The starting design was an 86-residue minibinder that lay with two helices against a peroxiredoxin from Gemmatimonadota. The target sequence used may be only one domain of that protein.

Target sequence: MPLQPGAHAPDVTLVSHTKQPVSLSDYRGKQPVVVLFFPLAFSSTCTEELCAVRDDIGSYEELEAEVFAVSVDSPYVLKRYREDTGAPYTFLSDFHREAAEAFEVLRTDPLGPGLRNTSDRSAFVIDRDGRIAYSWHSPNPSLIPPFDEIKDALRRL

Starting design: GGSEISERADLEKFVERFEYLQDEGMEKLEKKGLEKLYDEFFEEFDKAFDEFWDLLKKDKKLNEKEIQKEIEELFKDMLDYIEENS

Predicted complex (target, then binder):
């Protein structure tokens, strides 16, 4: 079961698309964080989700939110995927499934033959105190998060 | 023959197979107690991905079958590397 609002967000350190370590706790006391888990780079549904956030990045910037897109893809794959989407926000590699396990969004079965377990598509808003203010999770890989709910959660912080 | 790699579905299949083989290689390192080679294995595999990606963008006529063959050859080279360093 994914982590629920009110829980403390796990402190994970992941490697970014620029090969730099990023810790979610670095944002505590500074700004809220949106964490978007997606199953796999280059899928059409993941690309639709991430491009929608790209196209509306100004709204997240006005709400002072830092946006992270997180998947089990390696940092090199995520570098190329970020270039492909044109997304201006940071992609983080959860290659070892550490974040997916900590947020309790790791799939229990692969998406298909020859695939390894990925995260389910999920969205979290983490407030300035490091608590989860909003969570959304779907085991159905065809569903994308309700962006208006994410932004509403940010407005209520 | 075949279609260009420019289709989204073909890119998805390429990445899925590439990362599957990367994971298999990492598991083989773990089973052999060769975790010290994780960073080297990871970096070499990702460098090969970057080179392959650049070739795909230049050559619009590569198809899924050719992509699969290139990925399997990379995996074989990585297994040979593991055997040489075990």
């Amino acid at each position: 079961m994914p982590l629920q609002p009110g829980a403390h967000a796990p402190d994970v350190t992941l490697v970014s698309h620029t090969k730099q370590p990023v810790s979610l706790s670095d944002y505590r006391g500074k700004q809220p964080v949106v964490v978007l888990f997606f199953p796999l780079a280059f899928s059409s549904t993941c690309t639709e989700e991430l491009c929608a956030v790209r196209d509306d990045i100004g709204s997240y910037e006005e709400l002072e939110a830092e946006v992270f897109a997180v998947s089990v893809d390696s940092p090199y794959v995520l570098k190329r995927y970020r270039e492909d989407t044109g997304a201006p926000y940071t992609f983080l590699s959860d290659f070892h499934r550490e974040a997916a396990e900590a947020f309790e969004v790791l799939r229990t079965d692969p998406l298909g033959p020859g695939l390894r377990n990925t995260s389910d598509r999920s969205a979290f808003v983490i407030d300035r105190d490091g608590r989860i203010a909003y969570s959304w999770h779907s085991p159905n890989p065809s569903l994308i998060p309700p962006f208006d709910e994410i932004k509403d959660a940010l407005r209520r912080l | 023959g075949g279609s260009e790699i420019s289709e989204r579905a073909d890119l998805e299949k390429f990445v899925e197979r590439f990362e599957y083989l990367q994971d298999e290689g990492m598991e083989k390192l773990e089973k052999k107690g060769l975790e010290k080679l994780y960073d080297e294995f990871f970096e070499e595999f990702d460098k090969a991905f970057d080179e392959f990606w650049d070739l795909l963008k230049k050559d619009k006529k590569l198809n899924e079958k050719e992509i699969q063959k290139e990925i399997e050859e990379l995996f074989k080279d990585m297994l040979d590397y593991i055997e040489e360093n075990s």

The binder's first helix ran past the target's Phe42, Leu40 and Leu115 and reached Arg97 and Arg116. Its second helix covered the target's Ser74 to Arg80, and both helices touched the target's Phe95. All structures and binding effects described here were predicted by evaluating computer-generated interfaces, and none was measured.

The first design changed the binder's glutamate 12 to leucine, glutamate 19 to proline and aspartate 46 to asparagine. Glu12 had rested on the target's Ser43. Glu19 had lain against the target's Val77 and the similarly charged Asp73, with a hydrogen bond to the backbone of Ser74. Asp46 had hydrogen-bonded to that serine and touched the neighboring Tyr76. Predicted affinity was lower than for the starting design, and no reliable binding arrangement emerged. Proline lacks the backbone NH that a helix needs for hydrogen bonding, so it may have disturbed the first helix, but the three effects could not be separated.

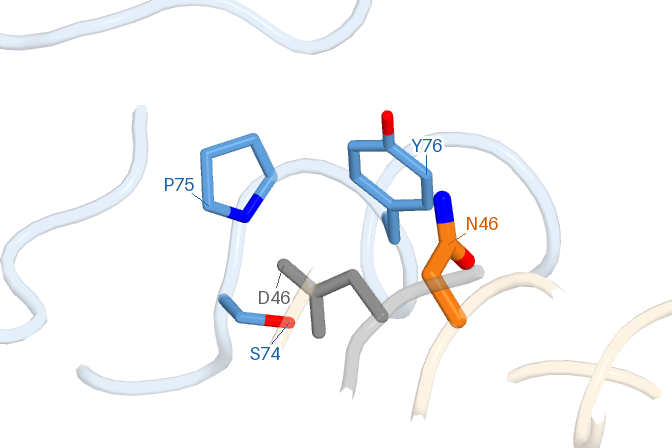
Aspartate 46 to asparagine, overlaid on the earlier pose near the target's Ser74, Pro75 and Tyr76, with the old side chain in gray, the new one in orange and target residues in blue. Here and below, any dashes link polar atoms that lie close in one sampled model; only those that persist from model to model count as bonds in the text.

Next, the binder's aspartate 23, which formed salt bridges with the target's Arg97 and Arg116, was changed to valine. This design had lower predicted affinity than the start, and its placement was uncertain. Valine cannot pair with arginine and is also a modest helix former. The likeliest inference was that this positive patch needed a negative partner.

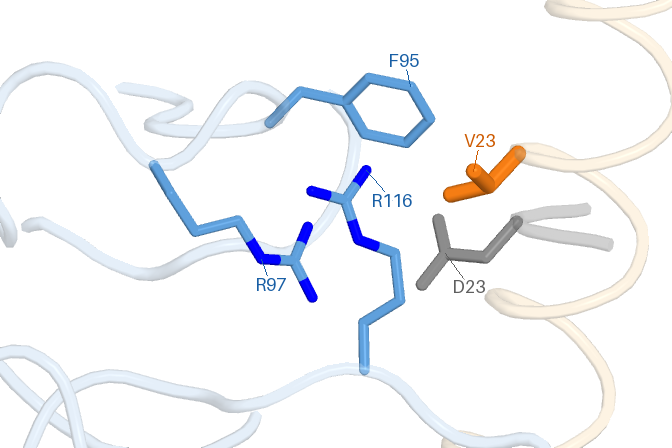
Aspartate 23 to valine, with the target's Phe95, Arg97 and Arg116.

Another design combined glutamate 19 to tyrosine, phenylalanine 49 to glutamate and tryptophan 53 to phenylalanine. Glu19 had sat by the target's Asp73, Ser74 and Val77, Phe49 against its Tyr76, Val77 and Arg80, and Trp53 against its Phe42 and Arg80. Predicted affinity again came out lower than at the start, without a trustworthy pose. Putting a charge where a ring had covered tyrosine and valine was a plausible cost, although either of the other substitutions could have contributed.

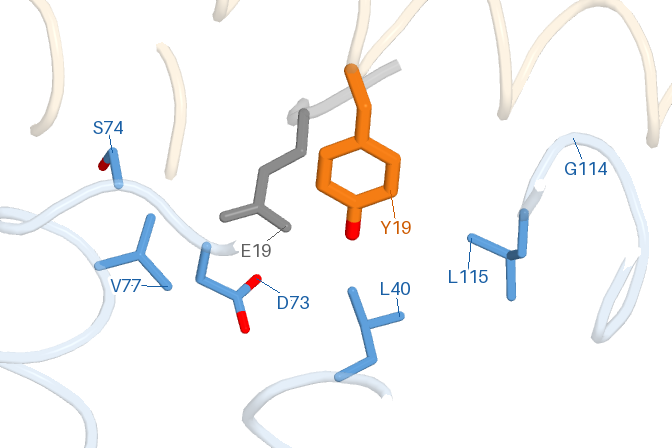
Glutamate 19 to tyrosine, shown among the target's Leu40, Asp73, Ser74, Val77, Gly114 and Leu115.

The binder's Gln22 leaned on the target's Phe95, and the next substitution changed glutamine 22 to glutamate. The result was lower predicted affinity than the starting design, with the binder's position unresolved. The two side chains are nearly the same shape, which pointed to chemistry. Glutamate cannot donate a hydrogen bond, and its charge is costly to shield from water beside an aromatic ring.

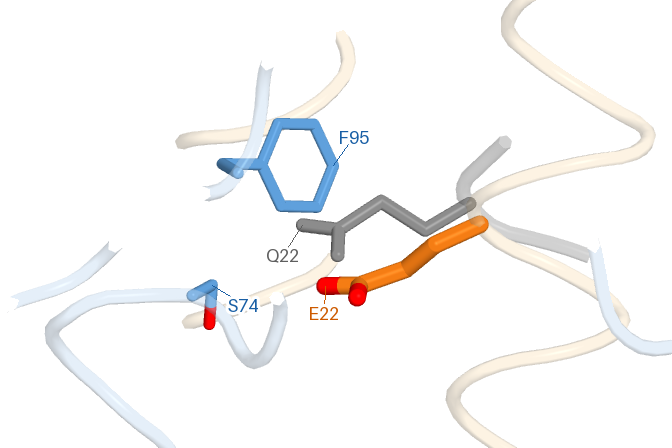
Glutamine 22 to glutamate, near the target's Ser74 and Phe95.

Leucine 11 to methionine, glutamate 19 to histidine and tyrosine 38 to glutamate were then made together. Leu11 had touched the target's Phe42, Glu19 had been close to its Asp73, and Tyr38 had made no consistent contact. Predicted affinity was much higher, and this became the best design so far, with all three substitutions carried forward.

Met11 kept the contact with the target's Phe42, while Glu38 only grazed its His96. His19 settled against the target's Leu40, Leu115 and Thr118 and hydrogen-bonded to the backbone of Arg116. Elsewhere, the binder's Val15 reached the target's Leu40, Gln22 gained hydrogen bonds to the target's Arg97 and Val72 backbone, and the binder's Phe18 left the target's Val77. Replacing a repelled charge with a compact ring that could both pack and hydrogen-bond was an attractive explanation, but histidine was never tested alone.

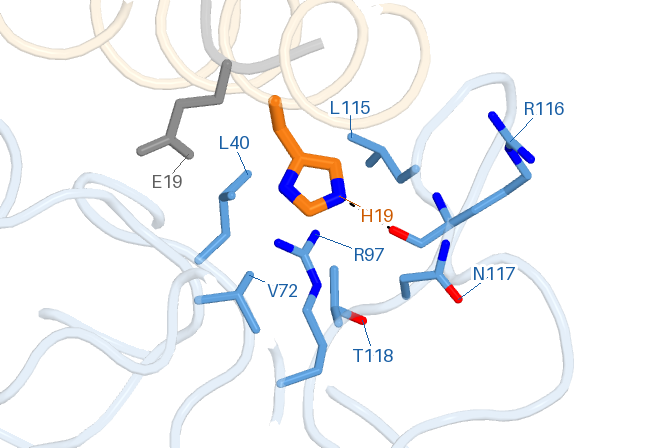
Glutamate 19 to histidine, with the target's Leu40, Val72, Arg97, Leu115, Arg116, Asn117 and Thr118.

On this new background, aspartate 46 was changed to glutamate. The binder's Asp46 had formed a salt bridge with the target's Lys19, hydrogen-bonded to Ser74 and the Tyr76 backbone, and fitted against Ser74, Pro75 and Tyr76. The longer acid gave lower predicted affinity than the best design so far. Glu46 retained only the interactions with Tyr76, and the binder's Gln22 also lost its hydrogen bonds to the target. The charge was unchanged, so the extra methylene probably put the carboxylate out of register with its partners.

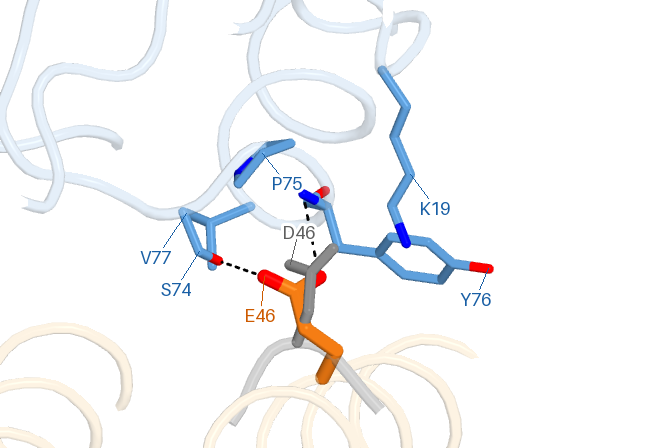
Aspartate 46 to glutamate, beside the target's Lys19 and Ser74 through Val77.

Tryptophan 53 to tyrosine altered the binder ring that lay against the target's Phe42 and Arg80. Predicted affinity was essentially unchanged, and tryptophan was kept. Tyr53 touched the same residues, suggesting that either aromatic face could serve there. The binder's Asp54 gained a salt bridge with the target's Arg80, while Gln22 lost its hydrogen bonds here too, so that loss did not always carry a net predicted penalty.

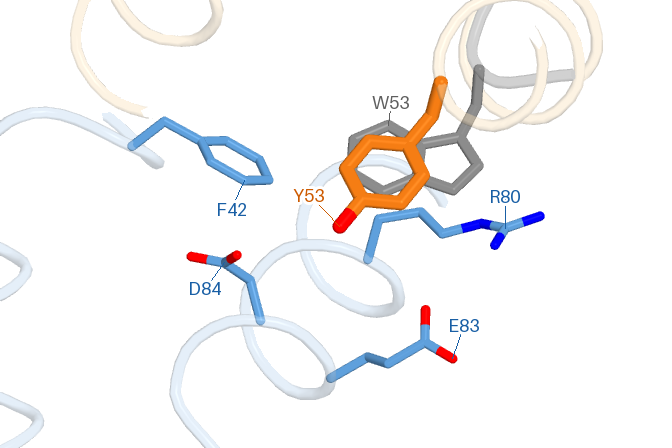
Tryptophan 53 to tyrosine, with the target's Phe42, Arg80, Glu83 and Asp84.

The following design changed the binder's own phenylalanine 42 to leucine, at a position that contacted the target's Pro75 and Phe95. Compared with the best design so far, its predicted affinity was much lower. Leu42 still met Phe95 but no longer reached Pro75, and the binder's His19 lost its hold on the target's Thr118 and Arg116 backbone. Aromatic rings stack well on proline, and leucine was probably too small to span this surface despite being hydrophobic.

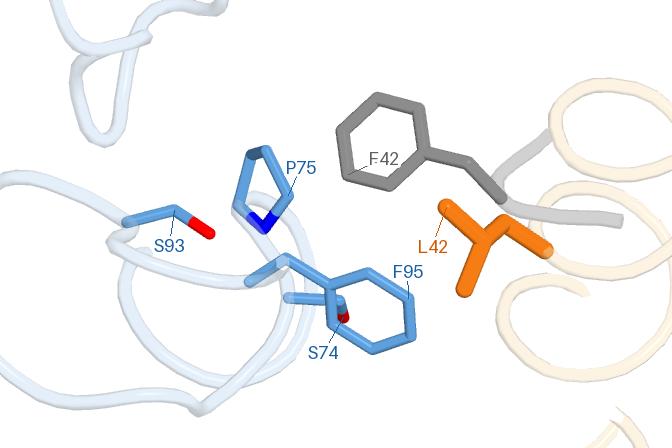
Phenylalanine 42 to leucine in the binder, near the target's Ser74, Pro75, Ser93 and Phe95.

Tryptophan 53 to isoleucine revisited the contact with the target's Phe42 and Arg80. Predicted affinity dropped far below that of the best design so far, and the complex could not be modelled with confidence. Since tyrosine had been tolerated, the position seemed to need a broad, flat ring. A short, branched side chain offers no such face to arginine or phenylalanine.

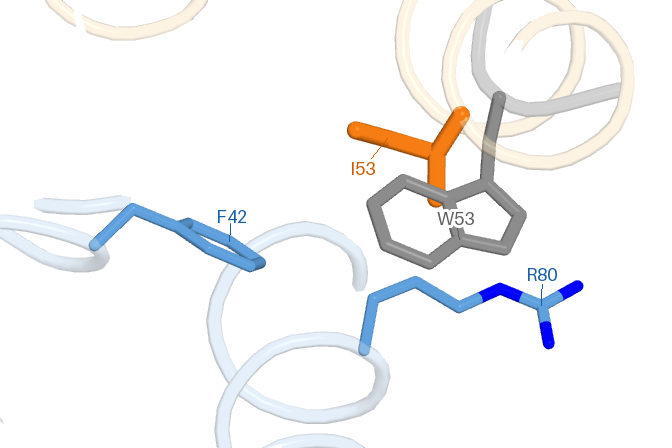
Tryptophan 53 to isoleucine, superimposed on the earlier pose with the target's Phe42 and Arg80.

The next design carried arginine 8 to histidine, aspartate 39 to glutamate and aspartate 50 to histidine. Arg8 had touched the target's Thr47 and paired with its Asp84, and Asp39 had only brushed its His96. Asp50 had rested on the target's Tyr76 and paired with its Arg80. Much lower predicted affinity followed, with no dependable pose. Histidine is mostly neutral and would replace either charge poorly, so lost salt bridges may have been responsible, though no substitution could be singled out.

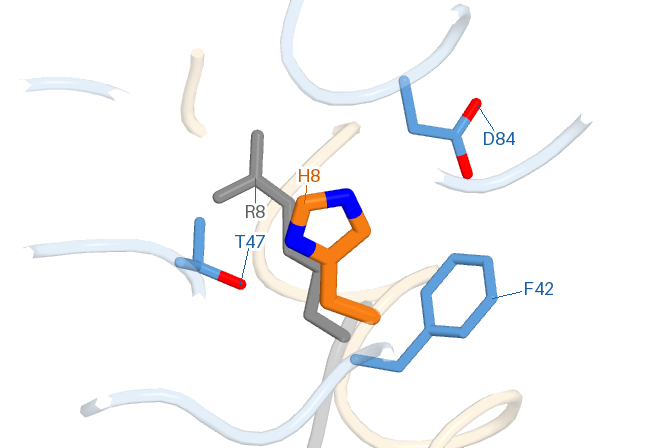
Arginine 8 to histidine, with the target's Phe42, Thr47 and Asp84.

Glutamate 27 to isoleucine, phenylalanine 45 to proline and aspartate 46 to glutamate were also tried together. Glu27 had formed a salt bridge with the target's Arg116, Phe45 had covered its Ser74 and Phe95, and Asp46 had linked its Lys19 with Ser74 through Tyr76. Predicted affinity was far lower than for the best design so far, and the binding mode was uncertain. Glu46 had already been unfavorable alone. Removing a charge pair and replacing a ring with a helix-breaking proline probably added to the cost.

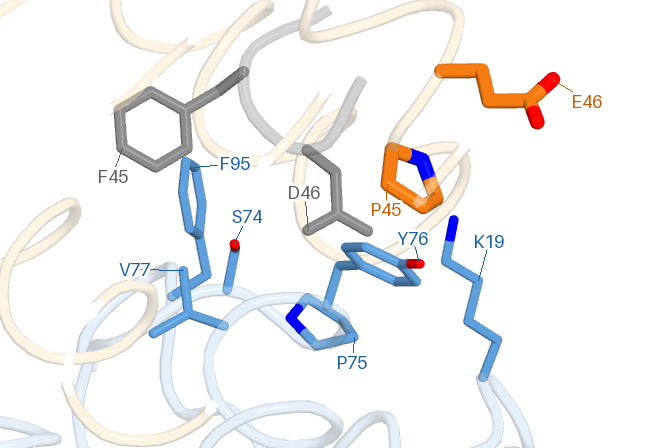
Aspartate 46 to glutamate and phenylalanine 45 to proline, laid onto the earlier pose by the target's Lys19, Ser74 through Val77, and Phe95.

Aspartate 46 to leucine placed a nonpolar side chain of similar shape where the binder had bonded to the target's Lys19, Ser74 and Tyr76 backbone. For this design, predicted affinity was much lower, and no convincing pose was found. Leucine can make none of those polar interactions. Together with the glutamate result, this suggested that the site required both an acid and a short reach.

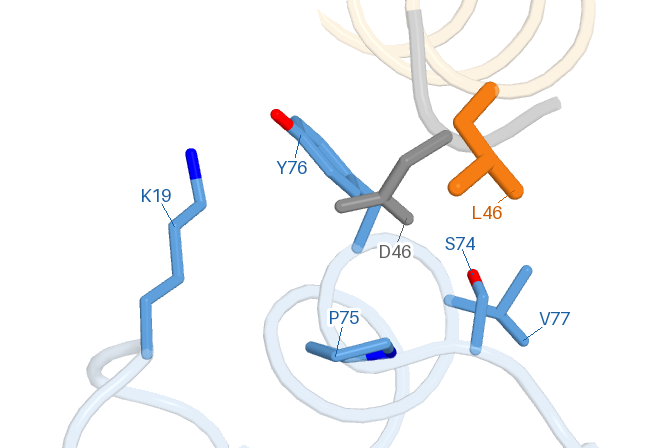
Aspartate 46 to leucine, shown with the target's Lys19 and Ser74 through Val77.

Tyrosine 20 to isoleucine changed a binder residue that, in the best design so far, touched only the target's Gly114. Predicted affinity was much higher, and Ile20 was carried forward in the new best design so far. It contacted the target's Leu115 as well as Gly114. The binder's Val15 also reached the target's Ala41, and the binder's Phe42 reached the target's Val15. A compact aliphatic side chain may have fitted this loop better than a long ring, letting the helices seat more snugly.

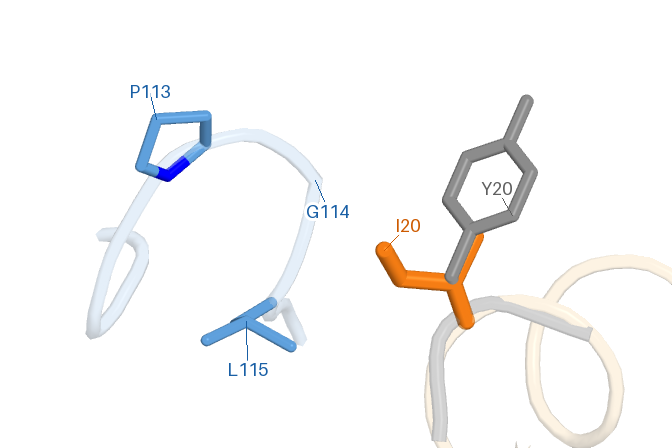
Tyrosine 20 to isoleucine, beside the target's Pro113, Gly114 and Leu115.

From there, one design changed glutamate 16 to methionine, histidine 19 to tryptophan and aspartate 46 to methionine. Glu16 had lain on the target's Leu40 and Leu115. His19 had shared those leucines, touched Thr118 and bonded to the Arg116 backbone, while Asp46 had held its polar network around the target's Ser74. The combination had far lower predicted affinity than the Ile20 design and no reliable placement. Losing Asp46 might have been enough, as it had been with leucine. Tryptophan may also have crowded the site, but that was not tested separately.

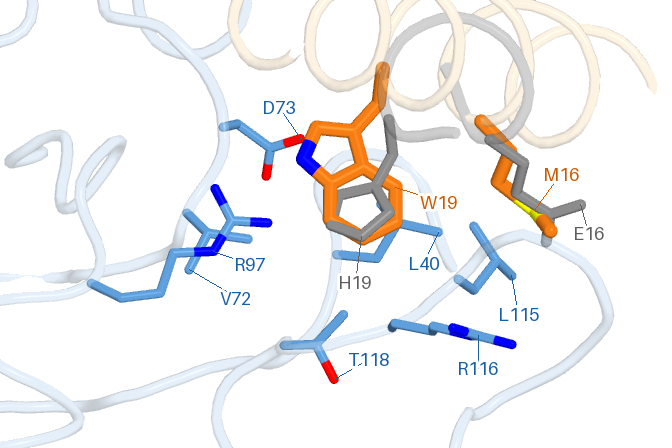
Histidine 19 to tryptophan and glutamate 16 to methionine, with the target's Leu40, Val72, Asp73, Arg97, Leu115, Arg116 and Thr118.

Glutamate 16 to glutamine removed the charge from the binder side chain lying on the target's Leu40 and Leu115. Predicted affinity was lower than for the best design so far, so glutamate stayed. Gln16 touched the same leucines. Elsewhere, salt bridges formed to the target's Lys79 and Asp84, while the binder's Ser6, His19 and Gln22 lost contacts. These mixed changes did not clearly explain the result.

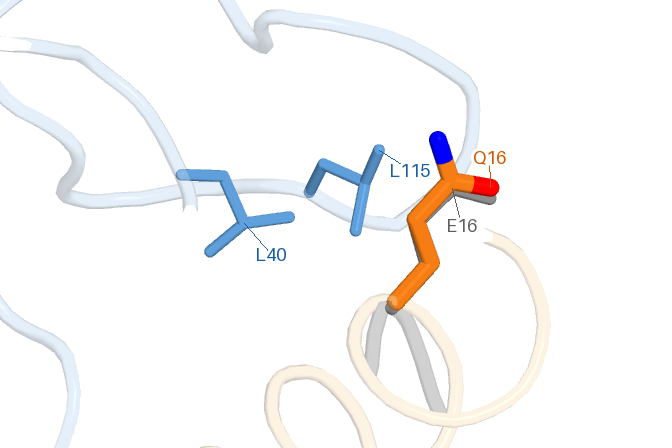
Glutamate 16 to glutamine, with the target's Leu40 and Leu115.

The best design overall differed from the start by leucine 11 to methionine, glutamate 19 to histidine, tyrosine 20 to isoleucine and tyrosine 38 to glutamate. Its predicted affinity was much higher than the starting design's, and its interface was modelled with confidence.

Final design: GGSEISERADMEKFVERFHILQDEGMEKLEKKGLEKLEDEFFEEFDKAFDEFWDLLKKDKKLNEKEIQKEIEELFKDMLDYIEENS

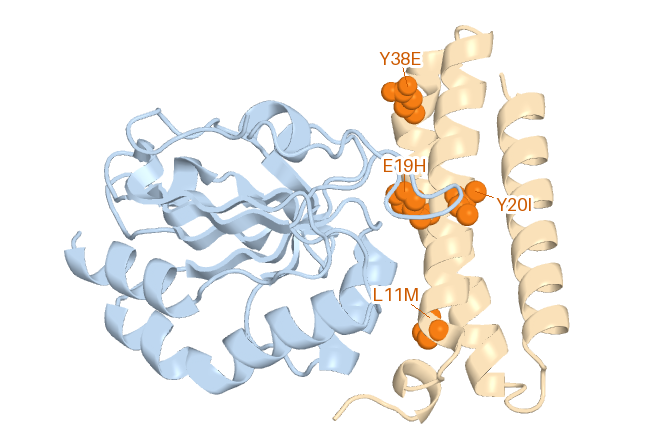
The whole final complex, with the target in pale blue, the binder in pale orange and the side chains that differ from the start as orange spheres.

Against this target, the predictions favored a first helix with isoleucine rather than tyrosine at position 20, against the target's Gly114 and Leu115. Histidine at 19 belonged to the favored combination, filling the site by the target's Leu40, Leu115 and Thr118. The same helix did best with glutamate kept at 16, neutral glutamine at 22 beside the target's Phe95, and aspartate at 23 facing its Arg97 and Arg116.

On the second helix, the predictions favored phenylalanine at 42 across the target's Pro75 and Phe95, a short acid at 46 for its Lys19, Ser74 and Tyr76, and tryptophan or tyrosine at 53 against its Arg80. The binder's Phe45 and Phe49 also carried packing contacts, though neither was tested alone. The predictions argued against aliphatic replacements for the rings at 42 and 53, a longer or nonpolar residue at 46, a negative charge at 22 and loss of the acid at 23. On weaker evidence, from combined substitutions only, they also disfavored proline within either helix.